The target is a DUF1934 domain-containing protein from Eubacteriales.

Target sequence: MSRDVTIFLRSSQRYPQQEPEEMELTVHGKLYFRCGCFFVSYEESAMTGMEGTRTTLKVEPGRVEIIRTGKNHSRLCFQEGLRHESPYRTPYGLLQLATVTHSLTSRMGQDGGALSIRYQVELDGQLASENHLQIEVRP

Starting binder, a nanobody, with each chain numbered sequentially: QVQLVESGGGLVQAGGSLRLSCAASGFTGGPLFAYWYRQAPGKEREWVAAIFLLEDRTEYADSVKGRFTISRDNAKNTVYLQMNSLKPEDTAVYYCYVLDDKTYWGQGTQVTVSA

Computed backbone of the complex, before any changes:
Amino acid sequence: MSRDVTIFLRSSQRYPQQEPEEMELTVHGKLYFRCGCFFVSYEESAMTGMEGTRTTLKVEPGRVEIIRTGKNHSRLCFQEGLRHESPYRTPYGLLQLATVTHSLTSRMGQDGGALSIRYQVELDGQLASENHLQIEVRP
Amino acid sequence: QVQLVESGGGLVQAGGSLRLSCAASGFTGGPLFAYWYRQAPGKEREWVAAIFLLEDRTEYADSVKGRFTISRDNAKNTVYLQMNSLKPEDTAVYYCYVLDDKTYWGQGTQVTVSA
């Protein structure tokens, strides 16, 4: 079964030669357990530029997947030391997007939990941003 | 082993109706999030409809609102897309997509709407 939860998100993103951009928000969503993994699911909003998208976090010990469905469709995997590649389509062609996970801590249970991911994003092998994502989930 | 099998596609005249089915097997308790996507020739795959079983809620792309209905029969573990008032621009391969323990795609079913 699922549980209604409050989700506290903090995000920091730094582009080369720019000031870090930070965002904090609180959303409501669902926490559920299925096939040995915890899942946290919520709707994105205009505040993140992804209105019409649902984000689902698949949380395992030492591994997190961020799955987006609806208007924006993507799947990103995070695991300390992992370089995860996926195609990234633009109006000018297809690019290779990669995420490189520098650190990941996660703890998720029936009563919620927290995760923290520090990672960088690369486009065609070039650094695009450095990121820190922190999520806390409370019933 | 999870399998998604789409059916119900075919040729229909504009203004007609079709009902697509996505039969899901191998899920314990059935899929939690199900979607229909479509891909017209030469175009990118686009989202059409979603059903969020945990929230008992549905959502639709603007281009199909009021004409298409996504639904689910839990007993049959099947997701449906009822497509009414079909237009030639609805011609596409329709794909079932399920998010459960991981993500799954069906093989697609062709829908062709003639003028």

All structures here are computed, and each change in binding reflects how a structure prediction model scores that variant's interface; nothing was measured, so real binding remains unknown.

Trial 1 makes three mutations in the starting design: p.Phe33Trp in CDR1, p.Leu54Phe in CDR2 and p.Leu99Phe in CDR3. Phe33 packs against the target's Tyr32 and Arg54, Leu54 against its Ser2 and Tyr32, and Leu99 against its Thr56 and Ile67. What do larger aromatic side chains do here?

Prediction: The triple mutant is a far poorer predicted binder, and the model finds no reliable placement for it. Added bulk at three packed positions may crowd the interface, though the trial cannot say which mutation matters most. The starting design stays the best design so far.

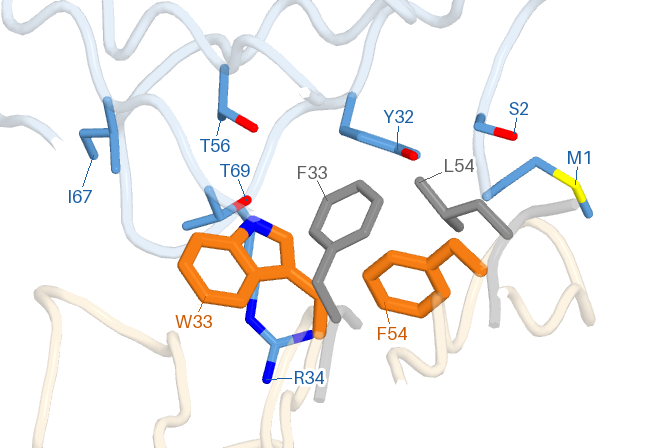
p.Phe33Trp and p.Leu54Phe, with the old side chains gray, the new ones orange and target residues including Tyr32, Arg34 and Thr56 blue. Each close-up shows one of several predicted models, with close polar atoms joined by dashes; a bond that most other predictions lack is treated as absent in the text.

Trial 2 combines p.Thr28Lys and p.Gly29Asn in CDR1 with p.Glu59Tyr in CDR2. Thr28 hydrogen-bonds through its backbone to the target's Arg34, Gly29 has no steady target contact, and Glu59 sits near the target's Glu43, a like charge. How does the trio fare?

Prediction: Predicted binding is strongly reduced, with no dependable pose. Removing the Glu59 clash of charges does not rescue the set. One possible reason is that Lys28 brings a positive charge towards Arg34, but the three effects are not separated. None is kept.

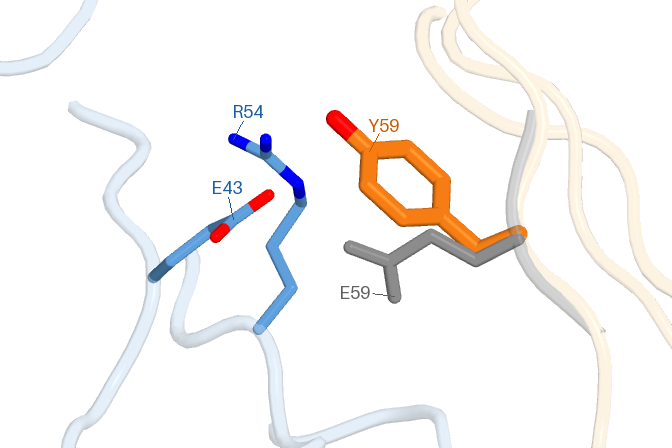
p.Glu59Tyr laid onto the earlier design's pose, with the target's Glu43 and Arg54.

Trial 3 pairs p.Phe33Ile in CDR1 with p.Phe52Leu in CDR2. Phe33 packs on the target's Tyr32 and Arg54, and Phe52 also packs on Arg54. Can aliphatic side chains replace these two rings?

Prediction: The pair is predicted to be highly deleterious, and the binding pose is no longer trustworthy. Aromatic rings pack well against arginine, so losing two of them beside Arg54 is a likely cause, with the share of each unknown. Both phenylalanines stay.

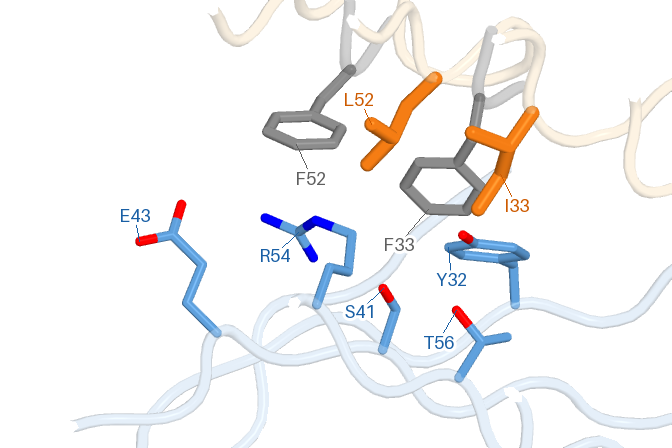
p.Phe33Ile and p.Phe52Leu, with target residues including Tyr32, Glu43 and Arg54.

Trial 4 makes two CDR2 mutations, p.Leu53Ile and p.Arg57Lys. Leu53 has no steady target contact; Arg57 forms a salt bridge with the target's Glu43 while lying near the like-charged Arg54. Is this conservative pair tolerated?

Prediction: It is a poorer predicted binder, though a confident pose survives. Lys57 keeps the salt bridge with Glu43, and Ile53 still has no steady contact. Leu54 loses its packing on Ser2, and Asp100 its packing on Arg34. These small losses may contribute, but the mutated positions themselves do not explain the drop. The pair is dropped.

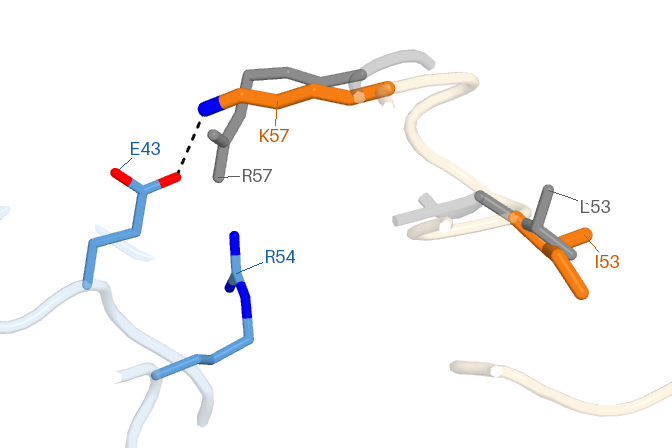
p.Arg57Lys and p.Leu53Ile, with the target's Glu43 and Arg54.

Trial 5 joins p.Leu32Tyr in CDR1 to p.Tyr97His in CDR3. The binder's Leu32 packs on the target's Tyr32 and Arg34, while Tyr97 packs on Thr69 and His73. What follows from changing both?

Prediction: Predicted binding is greatly reduced, and the model cannot place the variant with confidence. Tyrosine is larger and more polar than leucine, and histidine offers less surface than tyrosine, so both packing sites may suffer. Neither mutation is carried forward.

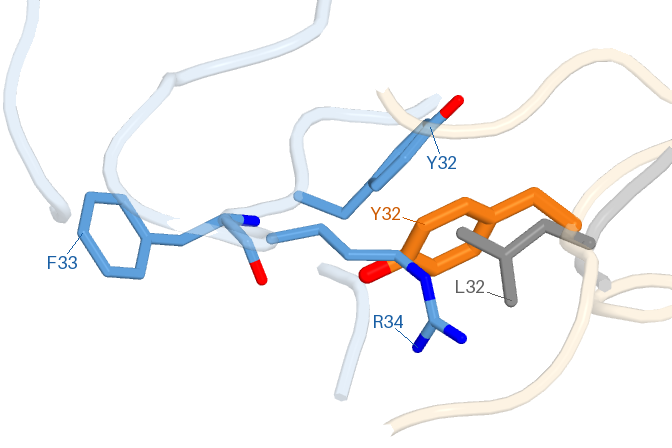
p.Leu32Tyr laid onto the earlier design's pose, with the target's Tyr32, Phe33 and Arg34.

Trial 6 tests p.Phe27Tyr alone, in CDR1. Phe27 has no steady contact with the target. Does adding one hydroxyl group there matter?

Prediction: The mutation is predicted to be beneficial and joins the best design so far. Tyr27 still makes no steady contact, but its neighbors shift: Gly29 takes over from Thr28 the backbone hydrogen bond to the target's Arg34, Thr28 packs on Cys35, and Leu32 gains Phe39. Leu54 loses Ser2. An indirect effect on the loop seems likely, though the contacts do not prove it.

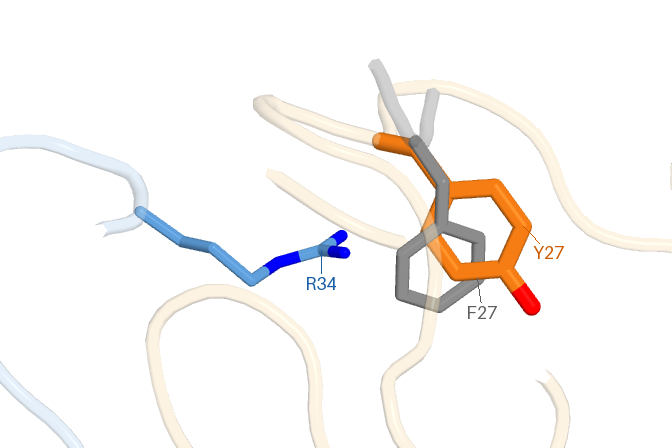
p.Phe27Tyr, with the target's Arg34.

Trial 7 adds p.Gly29Trp and p.Tyr35His in CDR1 and p.Arg57Pro in CDR2. Gly29 hydrogen-bonds through its backbone to the target's Arg34, Tyr35 hydrogen-bonds to Thr69 and packs on it and Gly70, and Arg57 holds its salt bridge with Glu43. Does the interface survive?

Prediction: No confident placement remains, and this is a much poorer predicted binder. Proline has no charge with which to pair with Glu43, which probably hurts, but the other two mutations may be equally to blame. All three are discarded.

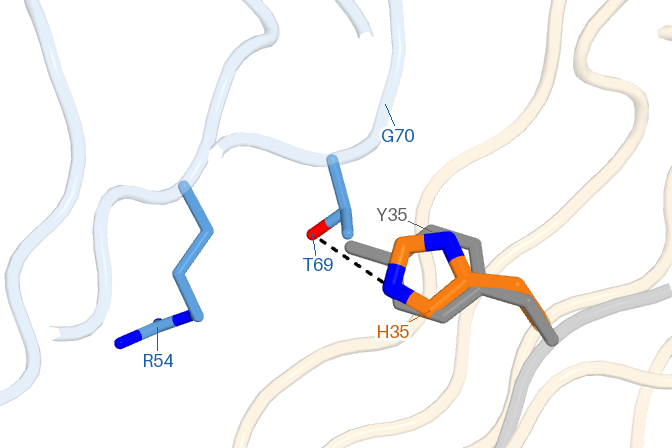
p.Tyr35His, with the target's Arg54, Thr69 and Gly70.

Trial 8 replaces two acids: p.Glu55Ile in CDR2 and p.Asp100Leu in CDR3. Glu55 packs on the target's Lys30, hydrogen-bonds to Tyr32 and forms a salt bridge with Arg54; Asp100 forms one with Arg34. Can greasy side chains stand in?

Prediction: The double mutant is predicted to be severely deleterious, without a credible pose. Hydrophobic groups beside basic target residues are a likely mismatch, although the two sites are not tested separately here. Both acids remain.

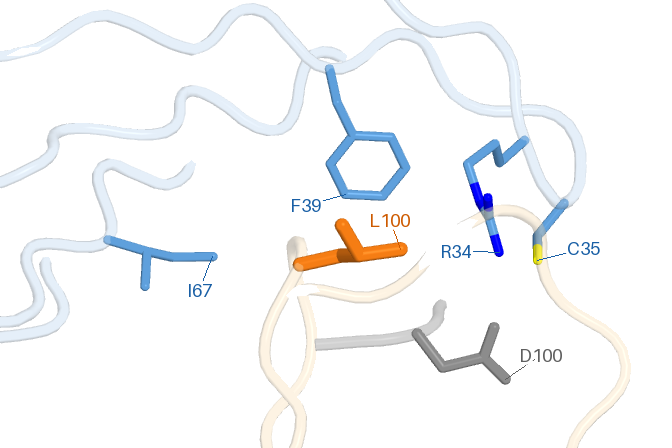
p.Asp100Leu laid onto the earlier design's pose, with the target's Arg34, Cys35, Phe39 and Ile67.

Trial 9 makes p.Glu55Trp alone. Glu55 still touches the target's Lys30, Tyr32 and Arg54 as just described. Would a large aromatic ring serve in its place?

Prediction: Predicted binding falls sharply, and the pose becomes unreliable. Since nothing else changes, the loss belongs to this mutation. A bulky, uncharged ring probably suits this basic patch poorly. Glu55 is retained.

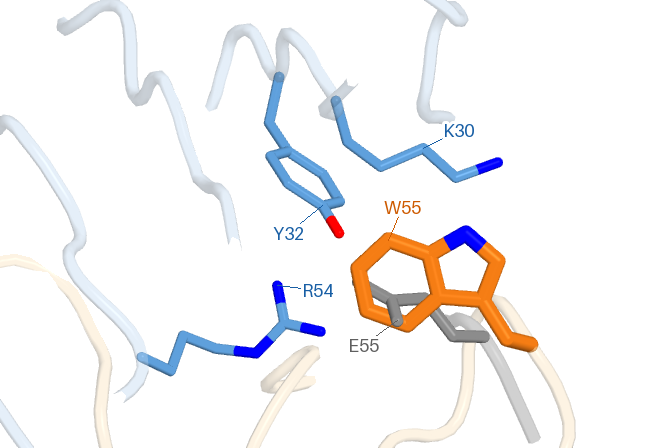
p.Glu55Trp laid onto the earlier design's pose, with the target's Lys30, Tyr32 and Arg54.

Trial 10 combines p.Gly30Trp in CDR1 with p.Asp101Glu in CDR3. Gly30 makes a backbone hydrogen bond to the target's Arg34; Asp101 packs on Cys35 and makes a backbone hydrogen bond to Lys58. Do these contacts, and the binding, hold?

Prediction: The contacts hold, but the variant is a poorer predicted binder. Trp30 and Glu101 keep everything listed, and Leu99 gains packing on Ile67. Nearby, Thr28 loses Cys35, Gly29 its hydrogen bond to Arg34, and Glu55 its hydrogen bond to Tyr32. The bulk of Trp30 may disturb its loop, but the pair is not separated. Neither is adopted.

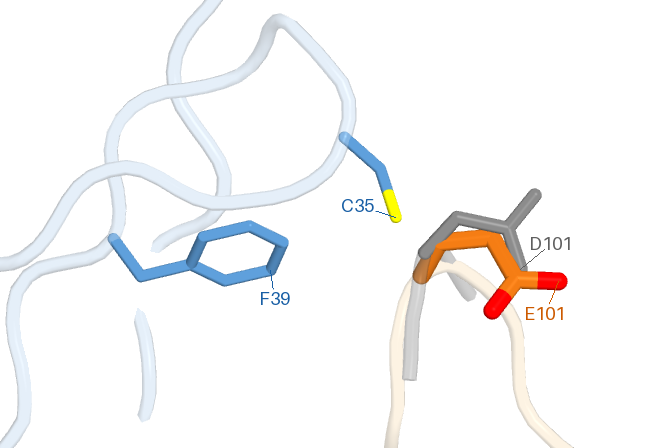
p.Asp101Glu, with the target's Cys35 and Phe39.

Trial 11 makes p.Asp101Met alone, at the CDR3 residue that packs on the target's Cys35 and bonds through its backbone to Lys58. Does the side chain matter?

Prediction: It appears to matter a great deal: the mutation is predicted to be strongly deleterious, and no firm pose remains. Methionine could in principle keep a backbone bond, so the loss of a negative charge near Lys58 is a plausible cause. Asp101 stays.

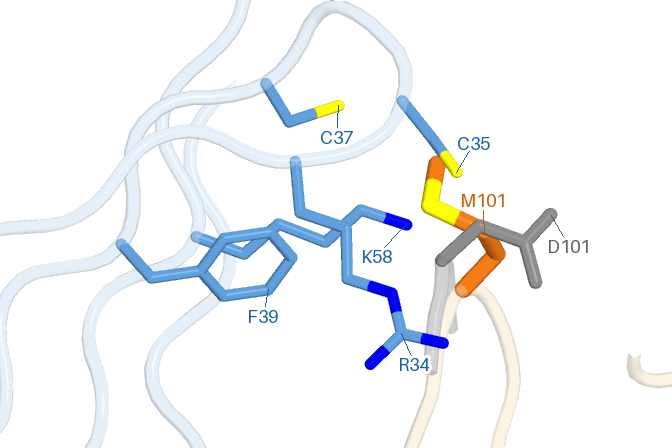
p.Asp101Met, with target residues including Arg34, Cys35 and Lys58.

Trial 12 brings together p.Leu32Ser in CDR1 with p.Leu99Arg and p.Asp100Ile in CDR3. Leu32 packs on the target's Tyr32, Arg34 and Phe39, Leu99 packs on Phe39, and Asp100 has its salt bridge with Arg34. What happens when polarity is exchanged at all three?

Prediction: This is a far poorer predicted binder with no settled pose. Polar groups now replace hydrophobic ones, and a hydrophobic group replaces an acid, so each site may be mismatched. The trial does not rank them, and none is kept.

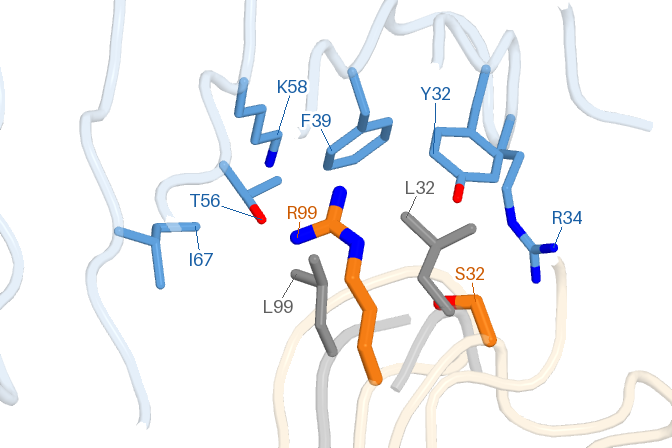
p.Leu99Arg and p.Leu32Ser laid onto the earlier design's pose, with target residues including Tyr32, Arg34 and Phe39.

Trial 13 makes p.Gly30Asp in CDR1 and p.Phe52Tyr and p.Arg57Glu in CDR2. Gly30 bonds through its backbone to the target's Arg34, Phe52 packs on Arg54, and Arg57 pairs with Glu43. How does this set score?

Prediction: Predicted binding is drastically reduced, and the pose is not credible. Glu57 would put a negative charge near Glu43, turning attraction into repulsion, which is a likely contributor. The effects of Asp30 and Tyr52 remain unresolved. The best design so far is unchanged.

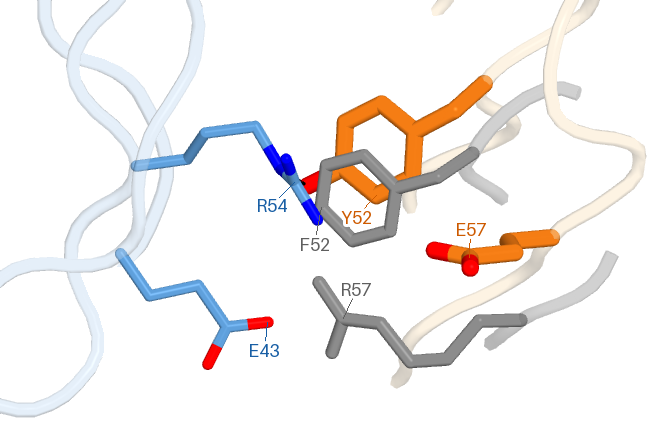
p.Phe52Tyr and p.Arg57Glu, with the target's Glu43 and Arg54.

Trial 14 introduces two acids, p.Gly29Glu in CDR1 and p.Leu54Glu in CDR2. Gly29 makes a backbone hydrogen bond to the target's Arg34, and Leu54 packs on Tyr32. Is added negative charge welcome?

Prediction: The pair is a better predicted binder and is carried forward. Glu29 packs on Arg34 and Cys35, and its side chain hydrogen-bonds to the backbone of Cys35. Glu54 keeps its packing on Tyr32, and Asp100 gains a backbone hydrogen bond to Arg34, while Leu32 loses Phe39. Negative charge near Arg34 is a reasonable explanation, with the credit shared.

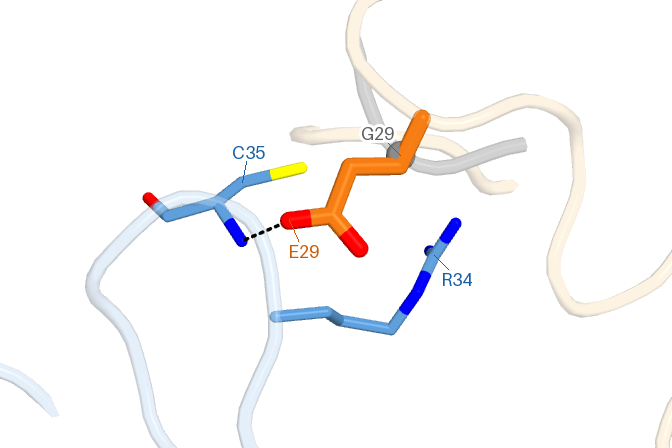
p.Gly29Glu, with the target's Arg34 and Cys35.

Trial 15 makes p.Leu32Ile in CDR1 and p.Asp100Ser and p.Thr103Glu in CDR3. Leu32 packs on the target's Tyr32 and Arg34, Asp100 has a salt bridge and a backbone hydrogen bond to Arg34, and Thr103 packs on Ile67. What is the net effect?

Prediction: Predicted binding is improved, and all three mutations are carried forward. Ile32 keeps its contacts and adds Phe39; Glu103 keeps Ile67 and adds a hydrogen bond to His73. Ser100 has only marginal contact with Arg34 and Phe39. Glu54 now also reaches Met1 and Ser2, whereas Glu55 loses its bond to Tyr32 and Leu99 its packing on Phe39. The new polar contact at His73 may help outweigh the lost salt bridge, but no single mutation earns the credit.

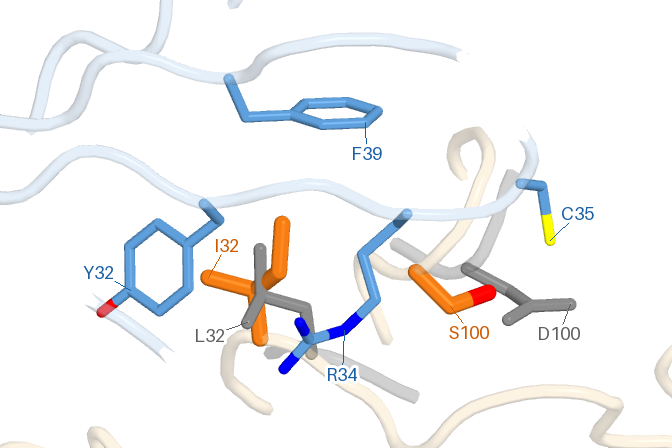
p.Leu32Ile and p.Asp100Ser, with the target's Tyr32, Arg34, Cys35 and Phe39.

Trial 16 tests p.Glu55Asp alone. Glu55 packs on the target's Lys30 and forms a salt bridge with Arg54. Is a shorter acid equivalent?

Prediction: The mutation is predicted to be about neutral, so it is not adopted. Asp55 has no steady target contact, perhaps because it is shorter, and Glu54 loses its packing on Tyr32 and its salt bridge with Arg34. Why these losses cost so little is not explained by the contacts.

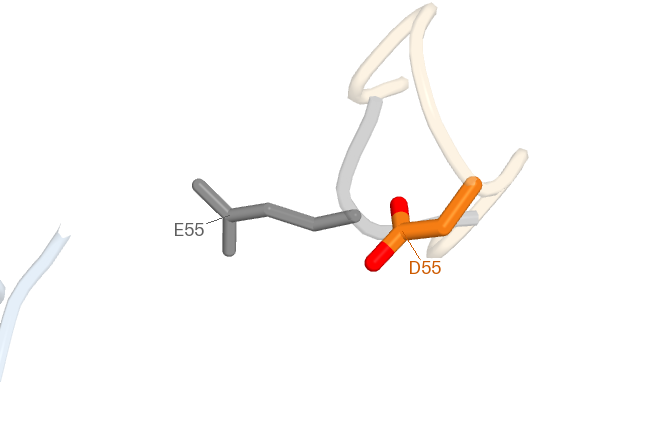
p.Glu55Asp, with the old binder laid onto the new pose and no target residue close enough to be drawn.

The overall best is therefore the design from trial 15, carrying p.Phe27Tyr, p.Gly29Glu, p.Leu32Ile, p.Leu54Glu, p.Asp100Ser and p.Thr103Glu. It is a far better predicted binder than the start.

Final design: QVQLVESGGGLVQAGGSLRLSCAASGYTEGPIFAYWYRQAPGKEREWVAAIFLEEDRTEYADSVKGRFTISRDNAKNTVYLQMNSLKPEDTAVYYCYVLSDKEYWGQGTQVTVSA

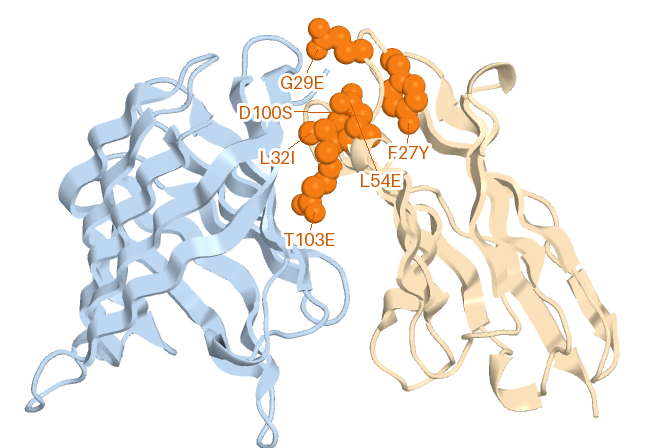
The whole final complex, with the target pale blue, the binder pale orange and the side chains that differ from the start shown as orange spheres.

What does this target want from a binder? The predictions favor acids around its basic residues: Glu29 and Glu54 near Arg34, and Glu55 by Lys30 and Arg54. At position 55, aspartate is tolerated but tryptophan is not. Position 101 also favors an acid, since methionine alone is harmful there. At position 100, serine is accepted within a successful set, while leucine and isoleucine appear only in failed ones. Glu103 suits His73, again as part of a set.

Opposite the target's acidic Glu43, a positive charge at position 57 looks preferable. Phe33 and Phe52 supply rings beside Arg54, and every set that alters them fails. Tyr35 and Tyr97 cover Thr69 with Gly70 or His73, and position 32 favors a compact aliphatic side chain. Tyr27 helps on its own without touching the target. Tyr37, Glu44, Trp47 and Trp105 also make contacts, but they are never tested.

The predictions advise against greasy replacements for the acids at 55 and 101, and against a negative charge facing Glu43. They also urge caution with bulk at position 30 and changes to Leu99, where the evidence comes only from combined mutations.